# Mutating a minibinder against an ASCH domain-containing protein

The surface covered by the binder was largely acidic, with glutamates scattered around aromatic and aliphatic side chains and an exposed stretch of loop backbone. It belonged to an ASCH domain-containing protein from Bacilli, and the binder was a miniprotein of 73 residues.

Target sequence: MTSEVEQYWQTFIKEQNLSPERQPAEIYSFGNTVQMANELAVLVISSQKTATTLAIDLYEPNEHVPQAGDYNIILDGQGKPAAITKTMSCKIIAYNKVSADHAYLEGEGDRTLDYWRAVHEPFFTAEYAELNRTFEPTIPCLCEQFMVVKS

Starting binder sequence: QFDFFYSSNRTLIRRLRKMMRKLAKKPISFEEYEKEAKELIEKVKKKYGFFAEDLEELFKEFVKEYKEAEKEQ

Folding the sequences together gives this model.
């Protein structure tokens, strides 16, 4: 955690009267380029993006799994703190049963299910293949919904 | 290689951990392991450009995993 991210978190801790020992669950950026990370951070700040999707089947037992009540720090494309989110729900849903409503909450592109699938199928295919596994439309996805609590 | 598409860097970081965990379990010297860890972190830093202090902590985590795998051998 950089000193800027740490100060951002400590300010939030004080504002919310949370335990001084409380840590953010995860610190991360969305997207795979500087430009995308900046754009998606703006969508988070504006509450247009309130969901994300993870291939939960690929997690190992010692890895953090998102859960309701988690606070996360979202970084921009320069690695600076842009927002704090609170995870509101996590549901395991098969990839091919992810709804248009969830795709809309992800807030990306034209916010359609078709766009969501076009982005996520290549991504999950590559992630599974890296572990010598085959992507299938039935893979379990952790559908995380969150809200911005500081920006 | 590192030409993978992802929706957030939490997935990239998880993949990096898996790669280095596998390497730590192979017959590899610490010097070779440390070189691979540094090269991996530098490639990620250059290619994606938005990692920060987390990469230093990630490196410390990689060293810790090597030490744990060494104890198991």
């Amino acid at each position: 955690m950089t000193s800027e991210v740490e100060q951002y978190w400590q300010t939030f801790i004080k504002e919310q009267n949370l335990s001084p020992e409380r840590q953010p669950a995860e610190i991360y950026s969305f997207g795979n380029t500087v430009q995308m990370a900046n754009e998606l951070a703006v969508l988070v700040i504006s509450s247009q993006k309130t969901a994300t999707t993870l291939a939960i089947d690929l997690y190992e037992p010692n890895e953090h799994v998102p859960q309701a009540g988690d606070y996360n720090i979202i970084l921009d494309g320069q690695g600076k703190p842009a927002a704090i989110t609170k995870t509101m729900s996590c549901k395991i849903i098969a990839y091919n049963k992810v709804s248009a409503d969830h795709a809309y909450l992800e807030g990306e592109g034209d916010r359609t299910l078709d766009y969501w699938r076009a982005v996520h199928e290549p991504f999950f295919t590559a992630e599974y293949a890296e572990l010598n596994r085959t992507f299938e439309p039935t893979i379990p996805c952790l559908c995380e919904q969150f809200m911005v609590v500081k920006s | 290689q590192f030409d993978f598409f992802y929706s957030s860097n939490r997935t990239l970081i998880r993949r990096l951990r898996k790669m280095m965990r596998k390497l730590a379990k192979k017959p590899i010297s610490f010097e070779e392991y440390e070189k691979e860890a540094k090269e991996l972190i530098e490639k990620v830093k250059k290619k994606y450009g938005f990692f920060a202090e987390d990469l230093e902590e990630l490196f410390k985590e990689f060293v810790k995993e090597y030490k744990e795998a060494e104890k198991e051998q």

Every structure and binding outcome described here was computed, and none was measured.

Initially, the binder's N-terminal loop and the start of its first helix lay along target residues Tyr28 to Asn32. Binder Arg10, Arg14 and Arg15 formed salt bridges with target glutamates, while binder Phe5 rested on target Phe123. In each round, a script mutated the best binder so far, termed the working design. All mutations refer to the binder.

## Round 1

The Lys18Arg and Phe50Gln variant showed a predicted gain in affinity and became the working design. In the first helix, Lys18 had lain against target Glu60 and Leu131. Arginine formed salt bridges with target Glu60 and Glu63 and hydrogen-bonded to the backbone of target Leu58, as suits its broad guanidinium group. Loop residue 50 gave up packing on target Ser29, Asn32 and Thr33 and only grazed the loop around target Gly77. Neither mutation could be credited alone.

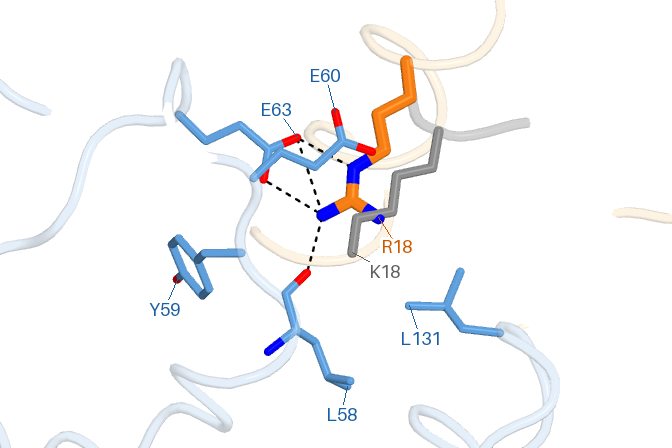
Lys18Arg near target Leu58, Glu60 and Glu63, with the old side chain in gray, the new in orange and target residues in blue. Dashes in these pictures mark polar contacts in a single prediction; the text counts only contacts that most of the models share.

## Round 2

Next to the working design, the Ser8Ala and Asp54Lys variant was predicted to bind far worse. No reliable pose emerged. Both sites lay in loops, Ser8 against target Phe30 and Asp54 hydrogen-bonded to the backbone of target Met1 and Thr2. Lysine cannot accept such bonds, which may have contributed.

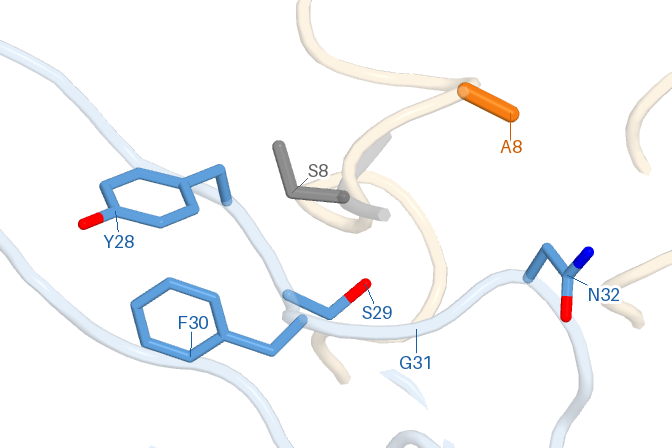
Ser8Ala, overlaid on the earlier pose, near target Tyr28, Ser29 and Phe30.

## Round 3

Swapped into the working design, Asn9Arg and Arg15Glu impaired predicted binding. The placement of the binder became uncertain. Asn9 had fitted against target Tyr28 and hydrogen-bonded to Ser29, where arginine was perhaps too bulky. Replacing Arg15, which had touched target Leu131, also brought negative charge toward an acidic surface.

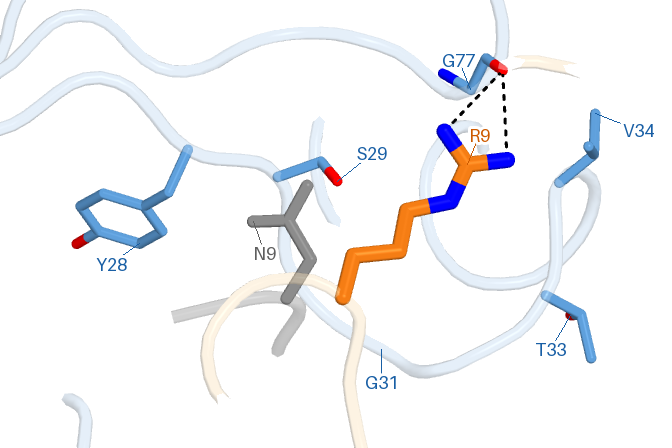
Asn9Arg near target Tyr28, Ser29 and Gly31.

## Round 4

Here Arg10His and Ala52Ile were examined, and predicted binding was greatly diminished. The model gave no dependable complex. Arg10 had bridged target Glu26 and Glu144, hydrogen-bonded to Tyr28 and packed against Leu54. Histidine, shorter and mostly neutral, probably could not replace it, although loop residue Ala52, which had no stable target contact, might also have mattered.

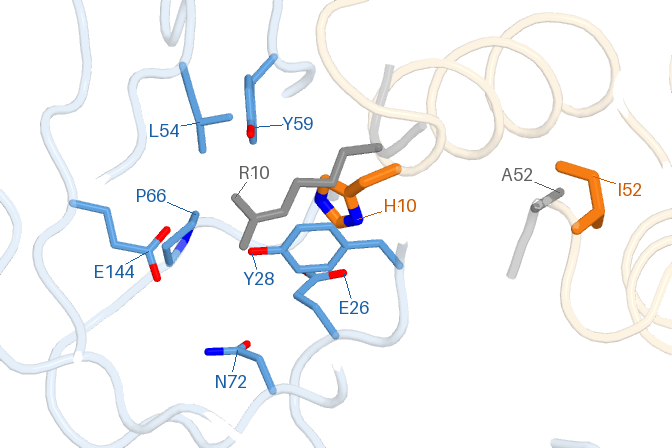
Arg10His and Ala52Ile, with target Glu26, Tyr28, Leu54 and Glu144.

## Round 5

The Arg10Ile and Glu57Gln variant showed a computed loss in affinity. Isoleucine still packed on target Glu26 and Tyr28 but lost the salt bridges and hydrogen bond, suggesting that bulk alone was insufficient at position 10. In the third helix, residue 57 also lost its hold on target Met1.

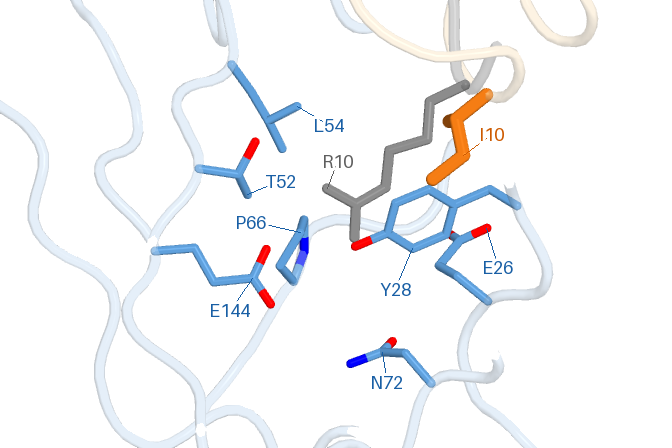
Arg10Ile near target Glu26, Tyr28 and Glu144.

## Round 6

Compared with the working design, the Arg14Met and Arg18Lys variant was expected to bind worse. Its pose was unresolved. Arg14 had hydrogen-bonded to target Tyr59 and paired with Glu63, roles that methionine cannot fill. Lysine kept the charge at position 18, though with fewer hydrogen-bond donors.

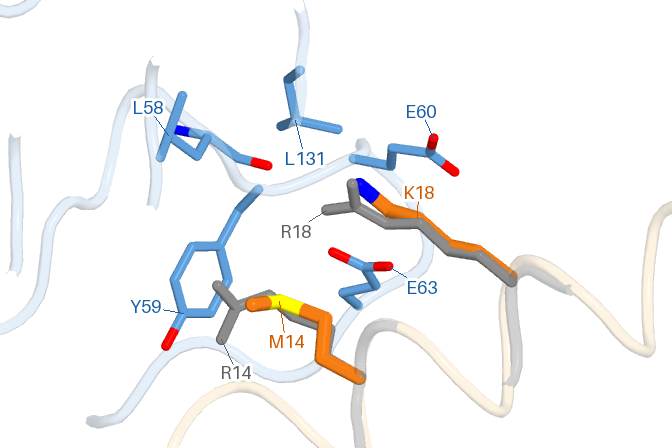
Arg18Lys and Arg14Met, overlaid on the earlier pose, near target Tyr59, Glu60 and Glu63.

## Round 7

Introduced together, Phe5Pro, Arg18Asp, Phe51Ala and Glu53Lys severely impaired modelled binding. In the binder's loops, Phe5 had covered target Pro122, Phe123 and Ala126, Phe51 had met target Ser29, Asn32 and Gly77, and Glu53 had touched target Ile27. With both rings removed, two charges reversed and no credible pose, the cause could not be isolated.

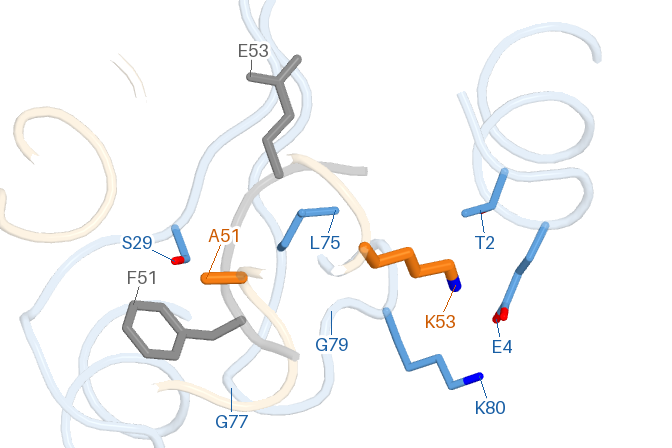
Phe51Ala and Glu53Lys, overlaid on the earlier pose, near target Thr2, Ser29 and Gly77.

## Round 8

This round examined Phe4Trp, Phe5Tyr, Arg14Tyr and Phe51Lys, which sharply diminished predicted binding. The binder found no well-defined position. Phe4 had rested on target Glu130, and both it and Phe5 stayed aromatic. The more drastic changes, removing the charge of Arg14 and the ring of Phe51, seemed likelier causes.

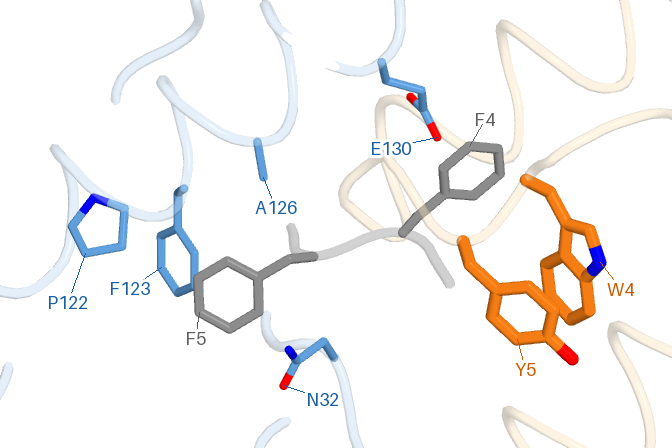
Phe5Tyr and Phe4Trp, overlaid on the earlier pose, near target Phe123, Ala126 and Glu130.

## Round 9

Assessed against the target, the Arg18Met and Arg21Ser variant lost predicted affinity. Methionine only brushed target Glu60 and Glu63, and serine lost the faint contact of Arg21 with the same loop. The binder shifted, and its Asn9 lost a hydrogen bond to target Ser29. That movement may have mattered as much as the missing charges.

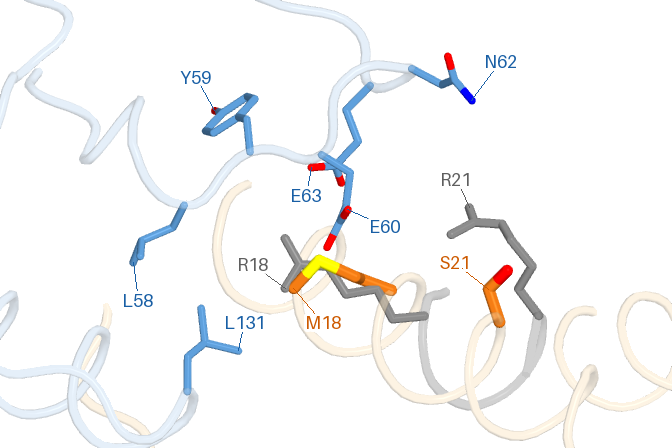
Arg18Met and Arg21Ser near target Glu60, Asn62 and Glu63.

## Round 10

Relative to the working design, the variant with Phe5Ser, Tyr6Gly, Asn9Ser and Phe51Leu was predicted to bind worse. Residues 5 and 6, formerly packed around target Phe123 and Asn32 respectively, now scarcely reached them. Ser9 kept a hydrogen bond to the backbone of target Ser29, while Leu51 retained only target Gly77 as a partner. The combined loss of packing was a plausible explanation.

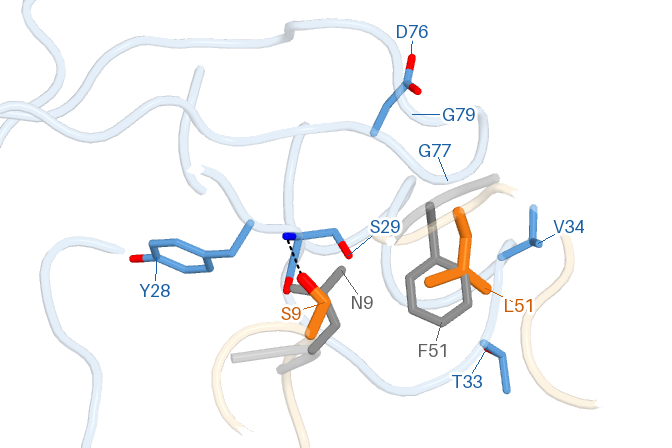
Phe51Leu and Asn9Ser near target Tyr28, Ser29 and Gly77.

## Round 11

Placed in the working design, Phe5Glu, Tyr6Gly, Ser7Leu and Glu53Gly boosted predicted binding, and all were carried forward. The N-terminal loop rearranged its contacts. Glu5 left the interface, Gly6 made a backbone hydrogen bond to target Asn32, and Leu7 packed on target Glu127 and Glu130, giving up the backbone bond of Ser7 to target Gly31. Binder Ser8 now met target Phe123, and binder Lys22 paired with target Glu60. Gly53 lost target Ile27 and only skimmed Leu75.

The rings at positions 5 and 6 were thus dispensable in this setting, perhaps because leucine supplied alternative packing along the glutamates' aliphatic stems.

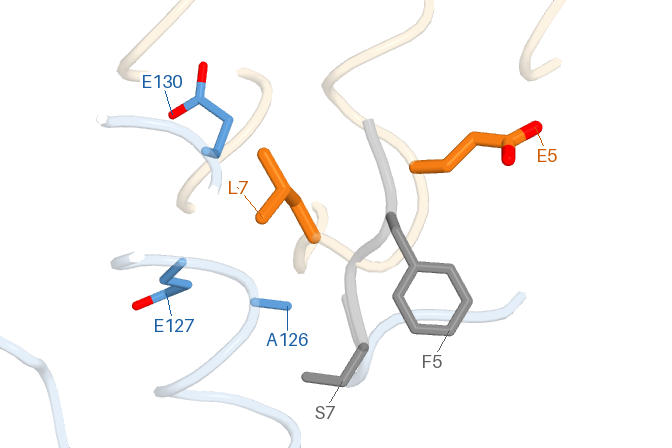
Ser7Leu and Phe5Glu, with the old binder overlaid on the new pose, near target Ala126, Glu127 and Glu130.

## Round 12

When Asn9Ser and Arg18Asp were examined, predicted binding was essentially unaffected, and the working design was retained. Serine preserved hydrogen bonds to target Ser29 and Gly31. Aspartate replaced the salt bridges to target Glu60 and Glu63 with nearby like charges, yet the pair was tolerated. New hydrogen bonds, from binder Arg14 to the backbone of target Leu58 and from binder Phe51 to target Ser29, may have compensated. Arg18 was evidently not essential here.

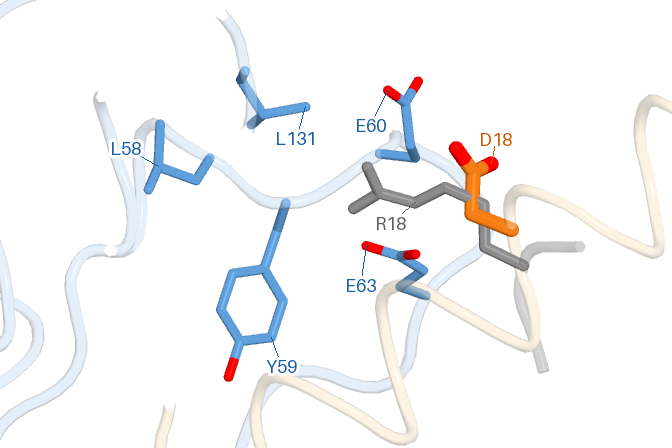
Arg18Asp near target Leu58, Glu60 and Glu63.

## Round 13

The Asn9His and Arg14Trp variant suffered a large loss in computed affinity. No trustworthy pose was obtained. Histidine may have crowded the site beside target Ser29 that had accommodated asparagine and serine, while tryptophan could not form the salt bridge of Arg14 with target Glu63.

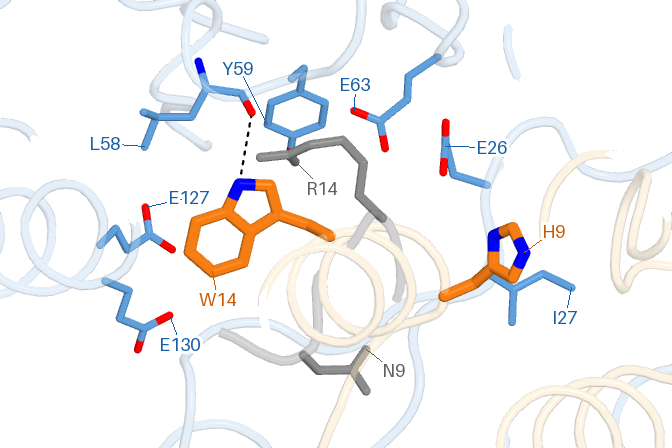
Arg14Trp and Asn9His, with target Ile27, Tyr59, Glu63 and Glu127.

## Round 14

Set beside the working design, the Lys25Arg and Glu57Leu variant was predicted to bind better, and it took over that role. Residue 25, in the first helix, lost its marginal contact with target Asn62. Glu57 had by now no lasting target partner, whereas leucine packed on target Val5 and Ile27, and binder Asp54 gained a hydrogen bond to target Ser3. Covering this hydrophobic patch probably explained the gain, although Glu57Leu was not tested alone.

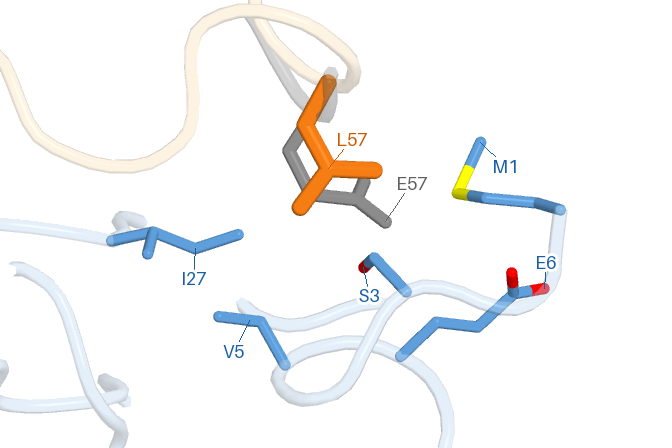
Glu57Leu near target Ser3, Val5 and Ile27.

## Round 15

Substituted into the working design, Ser8Phe and Thr11Ala impaired modelled binding. Serine had touched target Phe123, and the ring additionally reached Gly31 and His120. However, binder Gly6 lost its bond to target Asn32, and alanine could not keep the hydrogen bond of Thr11 to target Glu127. These losses apparently outweighed the added packing and a new salt bridge from binder Arg14 to target Glu127.

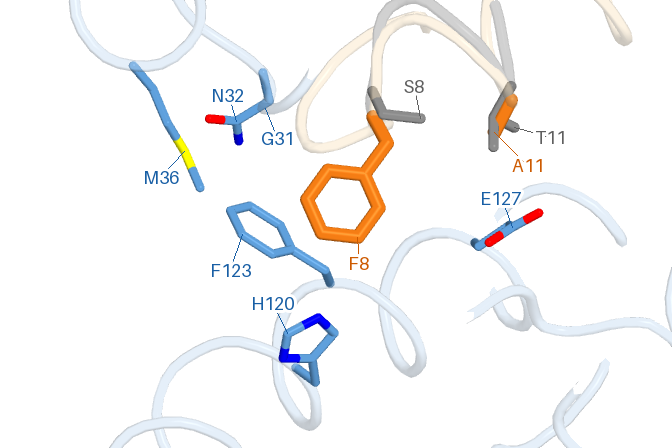
Ser8Phe and Thr11Ala near target His120, Phe123 and Glu127.

## Round 16

Here Ser8Phe was examined with Lys22His, and expected binding was much diminished. The pose moved, leaving Phe8 only fleetingly against target Tyr28 and Ser29. Binder Leu7 left target Glu127 for Thr33, Val34 and Ala37, suggesting that the ring had displaced the loop. Histidine also exchanged the salt bridge of Lys22 with target Glu60 for a hydrogen bond.

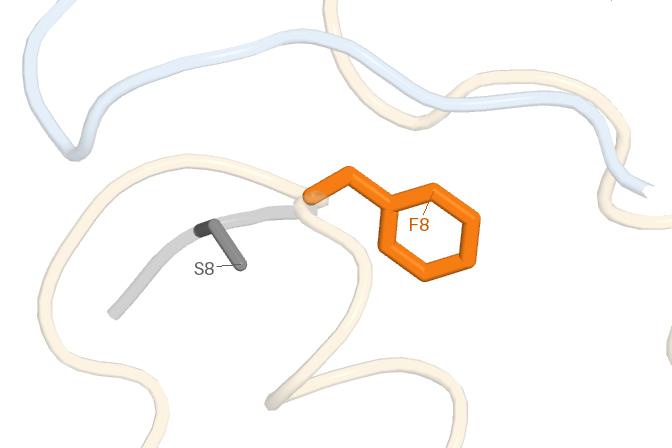
Ser8Phe, with the old binder overlaid on the new pose and no target residue close enough to be drawn.

## Round 17

The Asp3Asn and Ser8Phe variant showed a large predicted loss in affinity. Asp3 had only grazed target Glu130, and asparagine made no stable contact. The binder again moved, losing the target contacts of its Phe4 with Glu130, Gly6 with Asn32 and Leu7 with Glu127. Phe8 left target Phe123. Every variant carrying this ring had lost the Gly6 bond, implying that it fitted the loop poorly.

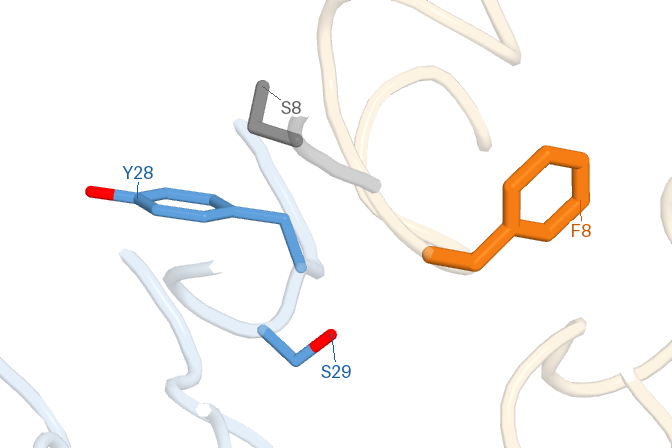
Ser8Phe, with the old binder overlaid on the new pose, near target Tyr28 and Ser29.

## Round 18

Against the working design, the Leu7Asn and Phe51Met variant was modelled to bind far worse. Asparagine abandoned target Ala126, Glu127 and Glu130, instead hydrogen-bonding to the backbone of target Gly31 and Thr53. Methionine kept most of the packing of Phe51 along target Asn32 to Val34. The pose shifted and binder Gly6 and Asn9 lost backbone bonds, consistent with Leu7 having held the loop in place.

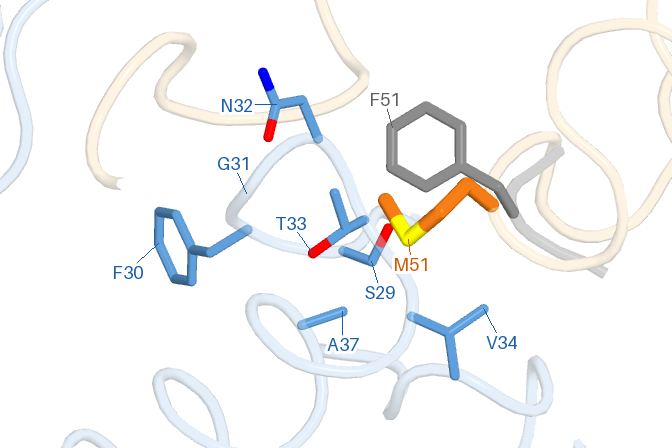
Phe51Met near target Asn32, Thr33, Val34 and Ala37.

## The final design and the preferences of the target

The best design was that of round 14, combining the mutations of rounds 1, 11 and 14. It was predicted to bind far better than the starting binder, through a confidently modelled interface.

Final binder sequence: QFDFEGLSNRTLIRRLRRMMRKLARKPISFEEYEKEAKELIEKVKKKYGQFAGDLELLFKEFVKEYKEAEKEQ

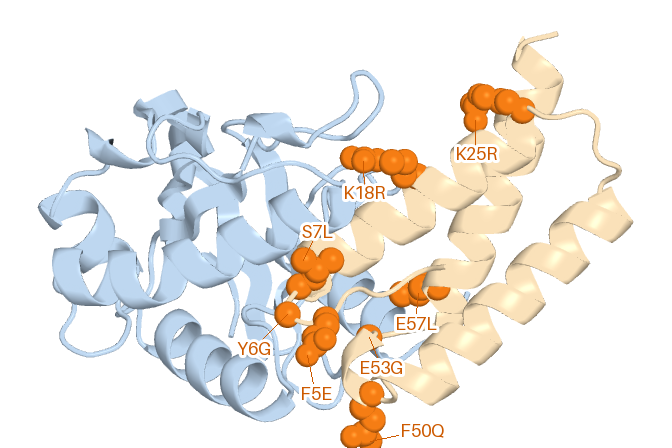
The final complex, with the target in pale blue, the binder in pale orange and side chains differing from the start as orange spheres.

Because mutations were always combined, the preferences at individual positions remained inferences. The predictions favored arginine at binder position 10, between target Glu26 and Glu144, and at position 14, beside target Tyr59 and Glu63. Every variant replacing either fared worse. Basic residues at binder positions 15, 18, 21 and 22 complemented further target glutamates, although position 18 tolerated aspartate in one setting.

Along target Ser29 to Asn32, the predictions favored backbone hydrogen bonding, with glycine at binder position 6 and a compact polar residue, asparagine or serine, at 9. Serine at 8 and threonine at 11 suited target Phe123 and Glu127, respectively. The preferred hydrophobic contacts came from binder Leu7 on the target helix bearing Ala126, Phe51 along target Gly31 to Val34, and Leu57 on target Val5 and Ile27. The changes to avoid, on this computed evidence, were bulky side chains at 8 or 9, a polar replacement for Leu7, removal of the Phe51 ring and loss of either central arginine.